Side-chain replacements in a minibinder directed at RRP40

The target is exosome complex component RRP40 from Pancrustacea.

Target sequence: MCGSPARTNQNEIEEEKYVPARGDDVIGVVTNKVGESYKVNIGSSEEASLSSIAFPGATKKNKPNIQIGDLVFAKLLIASIDMEPELVCVNSLGENVGLGVLSTSGFLFTVPLHHIRKLLNPECTLLKSLGKALSFEIAVGMNGKIWIKAKSVKQTIALARAISISEHMNKEEMNKLCRKFVDRQAGF

Starting binder sequence: NDEEEIKKIAKEFAKKAAKLLKELMQAEDDDEIERVLKQLEKLVKEFLKKIGNSEVIQAKSSSSLGYIYLNLGGVGLFAAEDGEVDIYVRVKQ

Folding the sequences together gives this model.
Amino acid sequence: MCGSPARTNQNEIEEEKYVPARGDDVIGVVTNKVGESYKVNIGSSEEASLSSIAFPGATKKNKPNIQIGDLVFAKLLIASIDMEPELVCVNSLGENVGLGVLSTSGFLFTVPLHHIRKLLNPECTLLKSLGKALSFEIAVGMNGKIWIKAKSVKQTIALARAISISEHMNKEEMNKLCRKFVDRQAGF
Amino acid sequence: NDEEEIKKIAKEFAKKAAKLLKELMQAEDDDEIERVLKQLEKLVKEFLKKIGNSEVIQAKSSSSLGYIYLNLGGVGLFAAEDGEVDIYVRVKQ
Repeated sequence: MCGSPARTNQNEIEEEKYVPARGDDVIGVVTNKVGESYKVNIGSSEEASLSSIAFPGATKKNKPNIQIGDLVFAKLLIASIDMEPELVCVNSLGENVGLGVLSTSGFLFTVPLHHIRKLLNPECTLLKSLGKALSFEIAVGMNGKIWIKAKSVKQTIALARAISISEHMNKEEMNKLCRKFVDRQAGF
Repeated sequence: NDEEEIKKIAKEFAKKAAKLLKELMQAEDDDEIERVLKQLEKLVKEFLKKIGNSEVIQAKSSSSLGYIYLNLGGVGLFAAEDGEVDIYVRVKQ
């Protein structure tokens, strides 16, 4: 059930820090390069490592051009308390599965972890409905990060706003939000 | 102290950018979004003029990943919840 429509100005309980879990898709920022690996900040206690060859078609001779500050959409291969988290941008067969470096022309924002689970629930149609209104690319990280790219920055921010405010909405409220969003796009 | 002056300029820019990024996510309609984006674009242009051709890869980081990331005019902005902003600049060819 959604939260209260009126709220007092009391402190919200702080969202828990993201705890890496094997198999999670996450969005992170490249912070450093050490040898043949990158260090990636994924919002956890420790940075994760990402091998320069853990990309589709990458070899020792043909590595991706990744810069500090780049955003990556990656899957956690290793996530244990005793080891640095390890990321990959390929599946076990070395294939492209939609992971990799994200365009810098997109917009990254953060939502609570429970909101990520709501958005990814098969019964939640918000993202599908928004996609019918306009074309956009999206990456949803289990670490609470969402990356979106539409055709303009204005459209991108409007999408990010719509997703952010949907946190406590029920189905009817989400349908109304989508209809309002469609009307805004038609007028532009 | 050119380095010290650039750091000072970057910190002032980062504080202003962080406030505008928060306003952007709180905007109520498309007109407000556009208004805040224009303010951010102006701020970025002023920042780039002040640093000239200097390359600022990263000015400061206070957290592992920022609250918001936006790239405007080749300047990447990571706004953290504590009010710090990581800045990096890539000079366009």

All structures and outcomes described here are computed, and none has been checked by experiment.

The first round makes the replacement p.Leu65Met in a binder loop, where leucine rests against the target's Val29 and Lys145. Predicted binding is essentially unchanged, and the starting design remains the baseline. Methionine finds no lasting contact, while binder Tyr69 gains one with target Thr104.

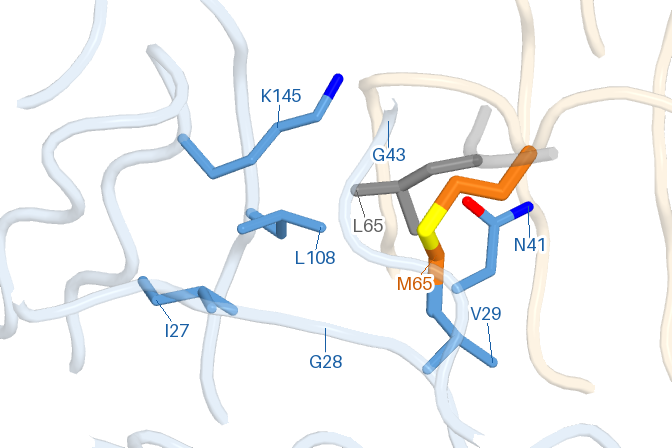
The p.Leu65Met site near target Val29, Asn41 and Lys145, with the old side chain gray, the new one orange and target residues blue. Only one of the repeated predictions is pictured each time, with dashes for its possible hydrogen bonds; the text counts only contacts that most of the models share.

Next, p.Gly66Pro alters the neighboring glycine, whose backbone hydrogen-bonds to target Lys145. The variant is a far better predicted binder and becomes the baseline. Proline keeps that bond and adds packing against target Val29 and Leu71. Nearby, binder Leu65 reaches target Ile42 and binder Ser63 forms a backbone hydrogen bond to target Asn41, although a few contacts elsewhere lapse. The ring probably both supplies nonpolar surface and holds the loop in a suitable shape.

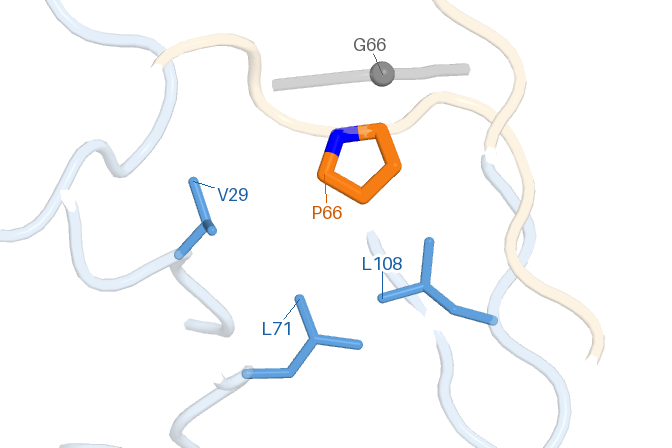
The p.Gly66Pro site with target Val29, Leu71 and Leu108.

The replacement p.Leu65Ser removes a leucine that now touches target Gly28, Val29, Ile42 and Lys145. It is predicted to weaken binding and is discarded. Serine offers only a hydrogen bond to Lys145, and binder Pro66 loses target Leu71. One polar contact apparently cannot repay the lost packing.

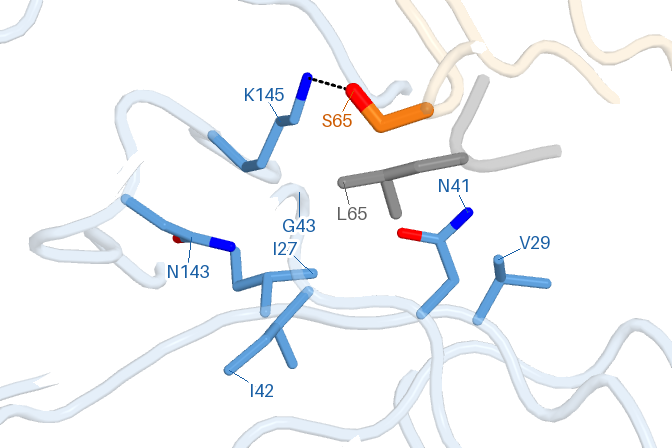
The p.Leu65Ser site with target Val29, Ile42 and Lys145.

In the binder's first strand, p.Ile68Leu changes a residue lying against target Phe107. This is predicted to stabilize the complex, and Leu68 joins Pro66 in the baseline. Leucine touches the same phenylalanine, so the contacts do not explain the gain, though its different branching may fit the ring more comfortably.

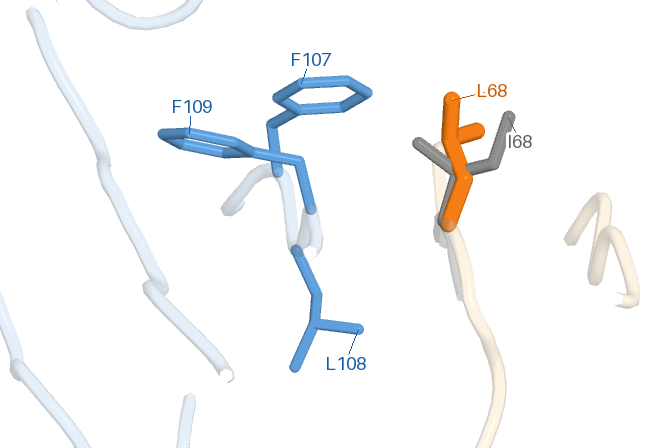
The p.Ile68Leu site with target Phe107, Leu108 and Phe109.

On the binder's second helix, p.Asp30Glu lengthens a side chain that forms a salt bridge with target Arg184. The design ranks about the same, so aspartate stays. Glutamate loses the salt bridge but still touches Arg184, reaches target Ala158 and hydrogen-bonds to Gln185, which seems an even exchange.

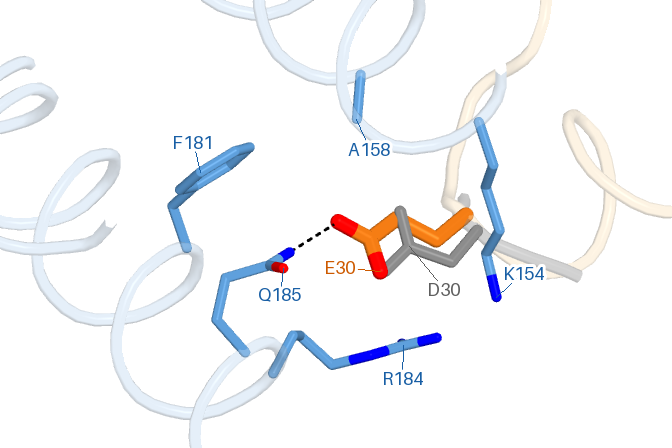
The p.Asp30Glu site with target Ala158, Arg184 and Gln185.

The following round, p.Tyr69Ser, concerns a strand residue that contacts target Leu71 and Thr104 and pairs its backbone with Leu108. A large destabilization of the complex is predicted, and the baseline stands. Serine keeps the pairing and touches Leu108 but gives up the other two contacts, while binder Asp30, Ile33 and Leu37 each lose a contact. The aromatic ring may help seat the whole binder.

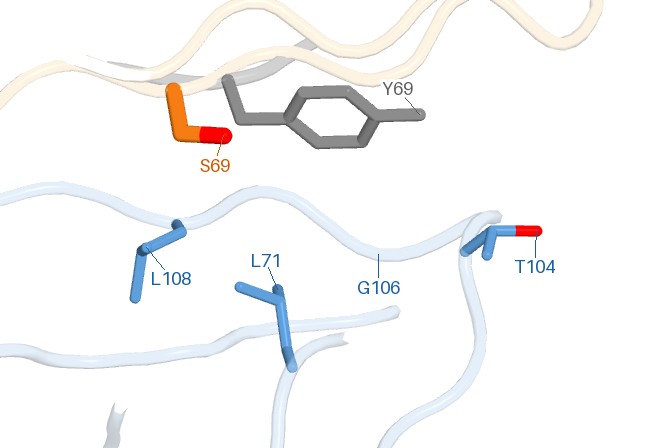
The p.Tyr69Ser site with target Leu71, Thr104 and Leu108.

With p.Leu37Val, the binder's second helix is altered where it meets target Val153 and Lys154. The result is a poorer predicted binder and is set aside. Valine reaches only Val153, presumably because it is too short to span the gap, and it is also less suited to a helix.

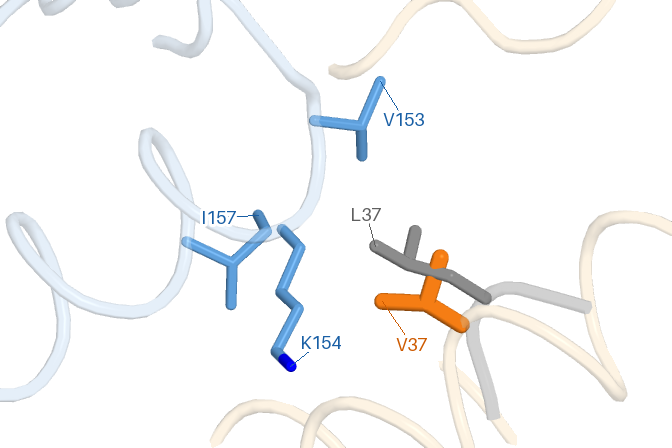
The p.Leu37Val site with target Val153, Lys154 and Ile157.

Back in the loop, p.Leu65Tyr puts an aromatic ring in place of the leucine beside target Gly28, Val29, Ile42 and Lys145. It is expected to hurt considerably, and leucine is kept. Tyrosine touches more of the target, including Asn41 and Gly43, and hydrogen-bonds to Asn143 and the Ile27 backbone. However, it leaves Val29, and binder Pro66 parts from target Leu71. The bulky ring may win its contacts by displacing the loop.

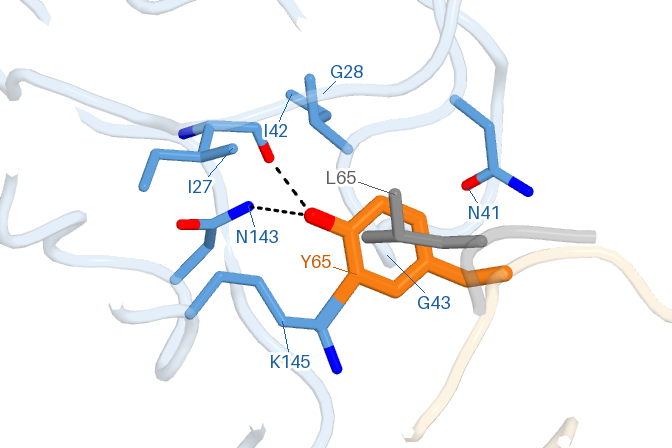
The p.Leu65Tyr site with target Ile27, Asn41, Ile42 and Asn143.

One position earlier, p.Ser64Met replaces a serine that only grazes target Val29 and Asn41. No real change in binding is predicted, and the baseline is retained. Methionine stays just as peripheral, so its added length seems to find little use.

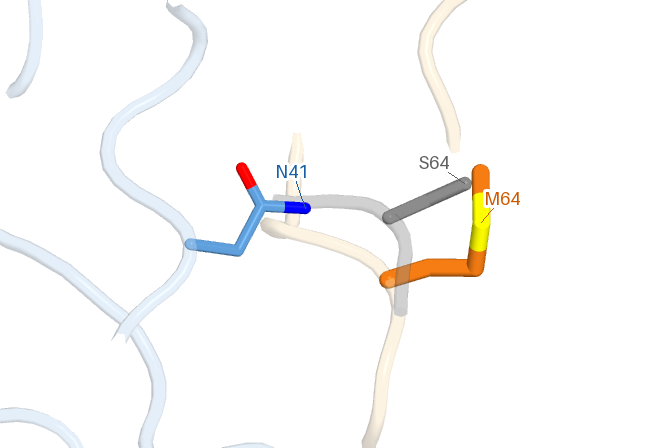
The p.Ser64Met site with target Asn41.

The replacement p.Leu68His exchanges the strand leucine that sits against target Phe107. The variant ranks worse and is dropped. Histidine touches both Phe107 and Phe109, but binder Glu34 and Pro66 lose packing with target Lys154 and Leu71, respectively. A polar ring is probably a poor match for this oily patch.

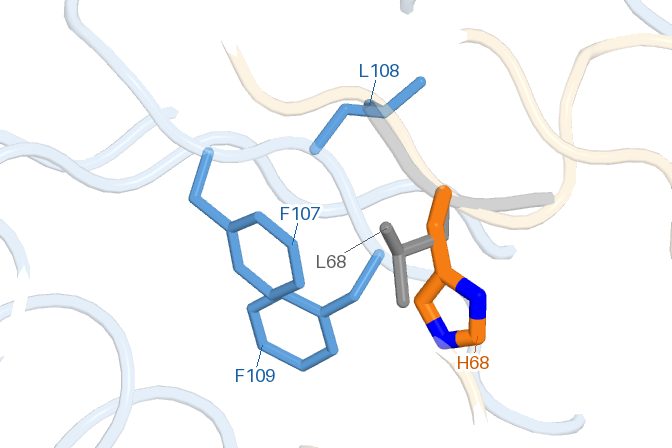
The p.Leu68His site with target Phe107, Leu108 and Phe109.

In p.Tyr67Gln, the outgoing tyrosine lies against target Thr110 and hydrogen-bonds to it through the backbone. The effect on predicted binding is negligible, so tyrosine remains. Glutamine preserves these interactions and adds another hydrogen bond to Thr110, suggesting that the backbone matters more here than the side chain.

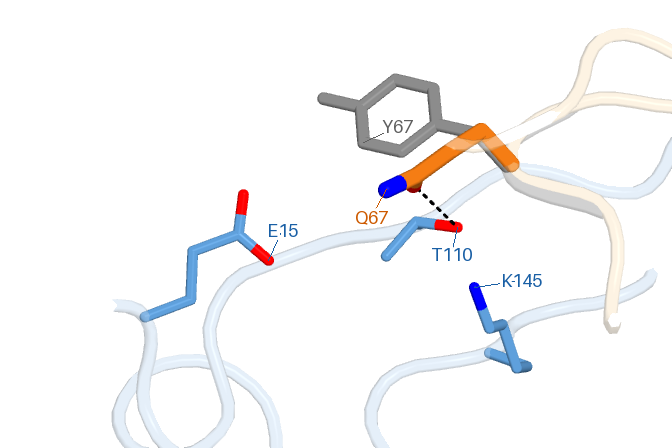
The p.Tyr67Gln site with target Glu15, Thr110 and Lys145.

Further along the strand, p.Leu72Glu introduces a charge where leucine meets target Val153. This variant ranks far worse and is not carried forward. The complex cannot be modelled with confidence, so no new contacts can be assigned. Burying a carboxylate beside valine would be costly and might also disturb the binder's own fold.

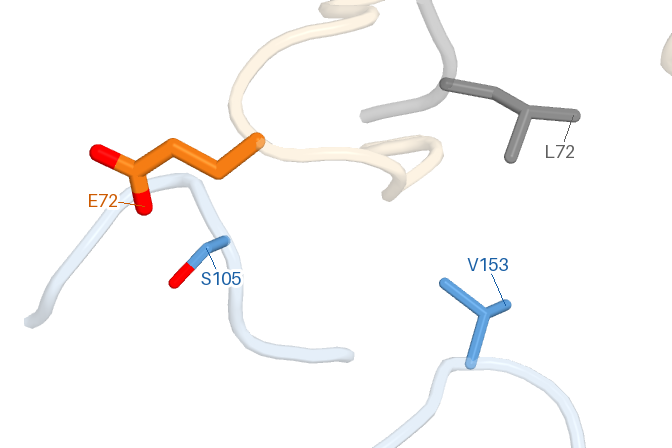
The p.Leu72Glu variant laid onto the earlier design's pose, with target Ser105 and Val153.

Another round tests p.Leu65Lys, again at the leucine touching target Gly28, Val29, Ile42 and Lys145. Binding is predicted to weaken sharply, leaving the baseline as it is. Lysine abandons the site and merely brushes target Glu15 and Glu16, while binder Pro66 loses target Leu71. A positive charge is plausibly unwelcome among nonpolar groups and next to Lys145.

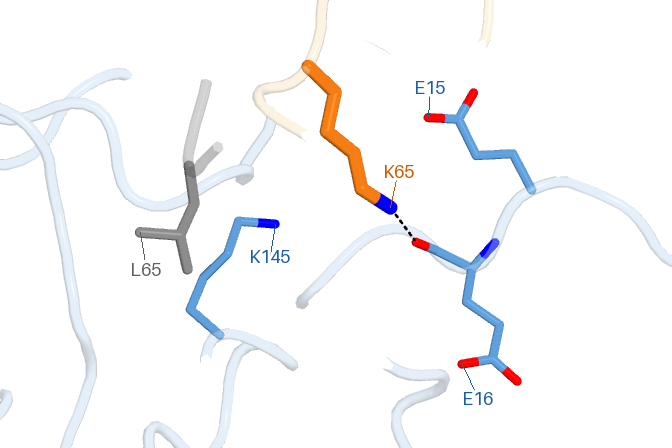
The p.Leu65Lys site with target Glu15, Glu16 and Lys145, the old binder laid onto the new pose.

The replacement p.Leu65Met now returns on a baseline carrying Pro66 and Leu68, with leucine making those same contacts. It gives a poorer predicted binder and is not adopted. Methionine keeps target Ile42 and Lys145 but trades Gly28 and Val29 for Asn41 and Gly43, and binder Pro66 again loses target Leu71. Since this replacement is neutral in the starting design, the proline may have made the loop more selective about shape.

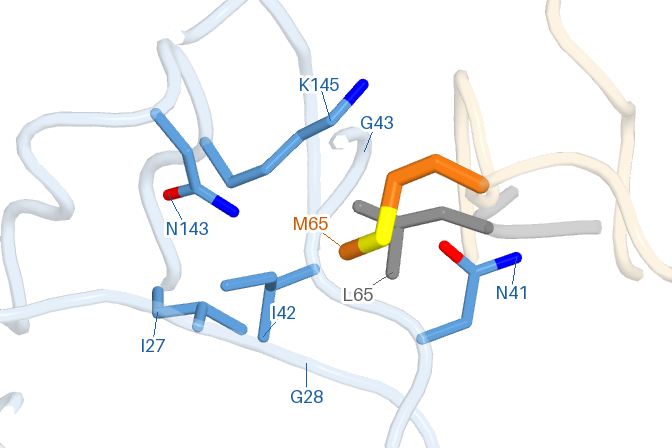
The p.Leu65Met site with target Gly28, Asn41, Ile42 and Lys145.

With p.Asn71Gly, the binder strand loses a side chain that only skims target Thr104. The change is expected to hurt, so asparagine stays. Glycine lies loosely near target Thr104 and Gly106, and the contacts say little about the decline. Its flexibility may loosen the strand.

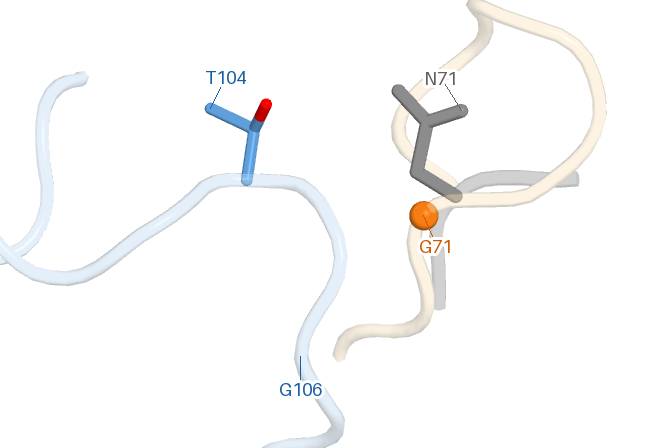
The p.Asn71Gly site with target Thr104 and Gly106.

The replacement p.Tyr69Phe removes the hydroxyl from the ring that contacts target Leu71 and Thr104, at the residue whose backbone pairs with Leu108. It is predicted to strengthen binding, and Phe69 enters the baseline. Phenylalanine keeps Thr104 and the pairing but no longer touches Leu71, while binder Asn71 gains a hydrogen bond to the Thr104 backbone. Taken with the serine result, this suggests that the ring is what counts and the hydroxyl is a burden.

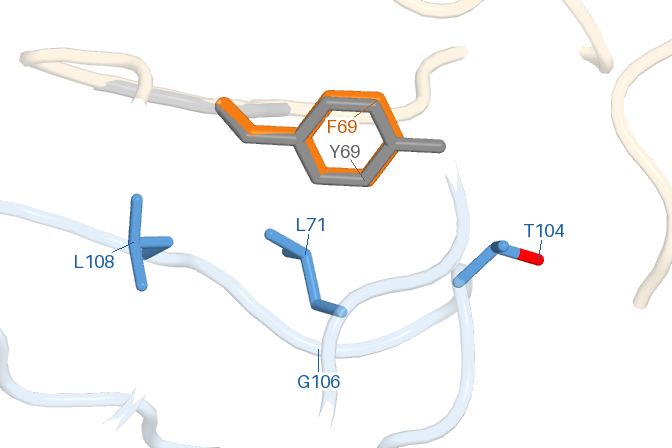
The p.Tyr69Phe site with target Leu71, Thr104 and Leu108.

Next comes p.Ser64Ile, at the loop serine lying marginally against target Val29 and Asn41. The variant is a much poorer predicted binder and is discarded. No reliable bound arrangement emerges. Because methionine is tolerated here, size alone is an unlikely cause, and branching close to the backbone may instead strain the loop.

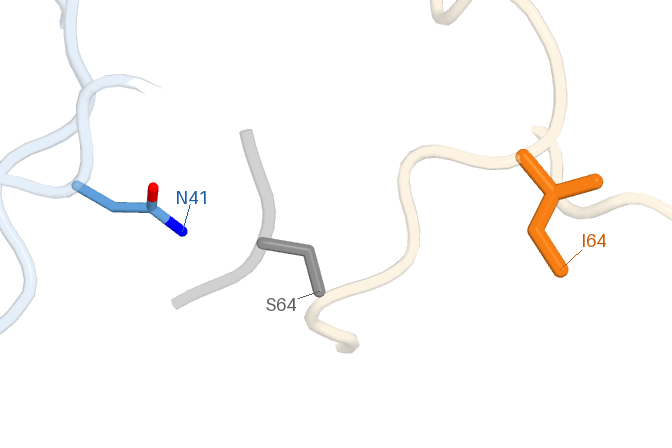
The p.Ser64Ile variant laid onto the earlier design's pose, with target Asn41.

The replacement p.Leu65Ser is then repeated with Phe69 present, leucine still contacting target Gly28, Val29, Ile42 and Lys145. The design ranks far worse, and the baseline holds. As before, serine makes only a hydrogen bond to Lys145, and binder Pro66 loses target Leu71, this time gaining Val29. Serine again appears too small and polar to anchor the loop.

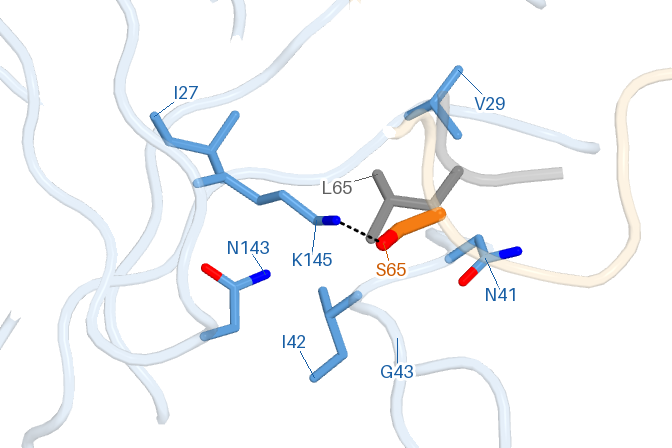
The p.Leu65Ser site with target Val29, Ile42 and Lys145.

The best design overall carries p.Gly66Pro, p.Ile68Leu and p.Tyr69Phe. It is a far better predicted binder than the starting design, and its interface is modelled with confidence.

Final binder sequence: NDEEEIKKIAKEFAKKAAKLLKELMQAEDDDEIERVLKQLEKLVKEFLKKIGNSEVIQAKSSSSLPYLFLNLGGVGLFAAEDGEVDIYVRVKQ

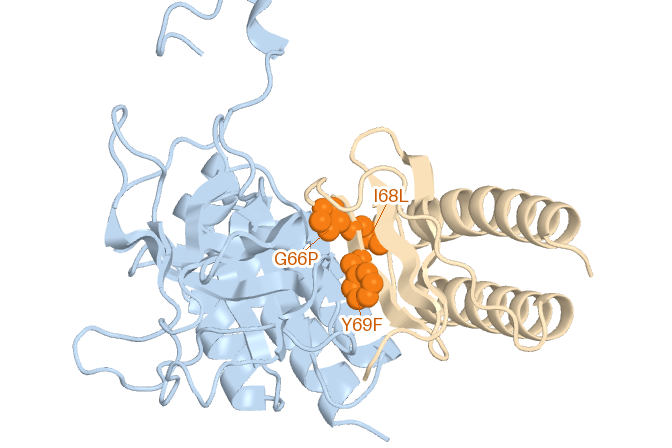
The final complex, with the target pale blue, the binder pale orange and the side chains that differ from the start as orange spheres.

The predictions favor a binder that pairs a strand with target Leu108 and Thr110 and leads into it through a firm, nonpolar loop. In that loop they favor Leu65, against target Gly28, Val29, Ile42 and Lys145, followed by Pro66 against target Leu71. Along the strand they favor leucine at 68 against target Phe107, phenylalanine at 69 against Thr104 and leucine at 72 against Val153, while position 67 accepts tyrosine or glutamine. On the helical side, binder Leu37 needs its full reach toward target Val153 and Lys154, and either acidic residue serves at 30, near target Arg184. Binder Leu24, Met25 and Ile33 also cover the target surface around Phe107, Ile157 and Arg161, though they go untested.

The predictions disfavor polar or charged side chains at binder positions 65, 68 and 72, smaller ones at 37 and 69, glycine at 71 and isoleucine at 64. Once Pro66 is present, even methionine falls short of leucine at 65. Throughout, well-fitting nonpolar side chains appear to count for more than added hydrogen bonds.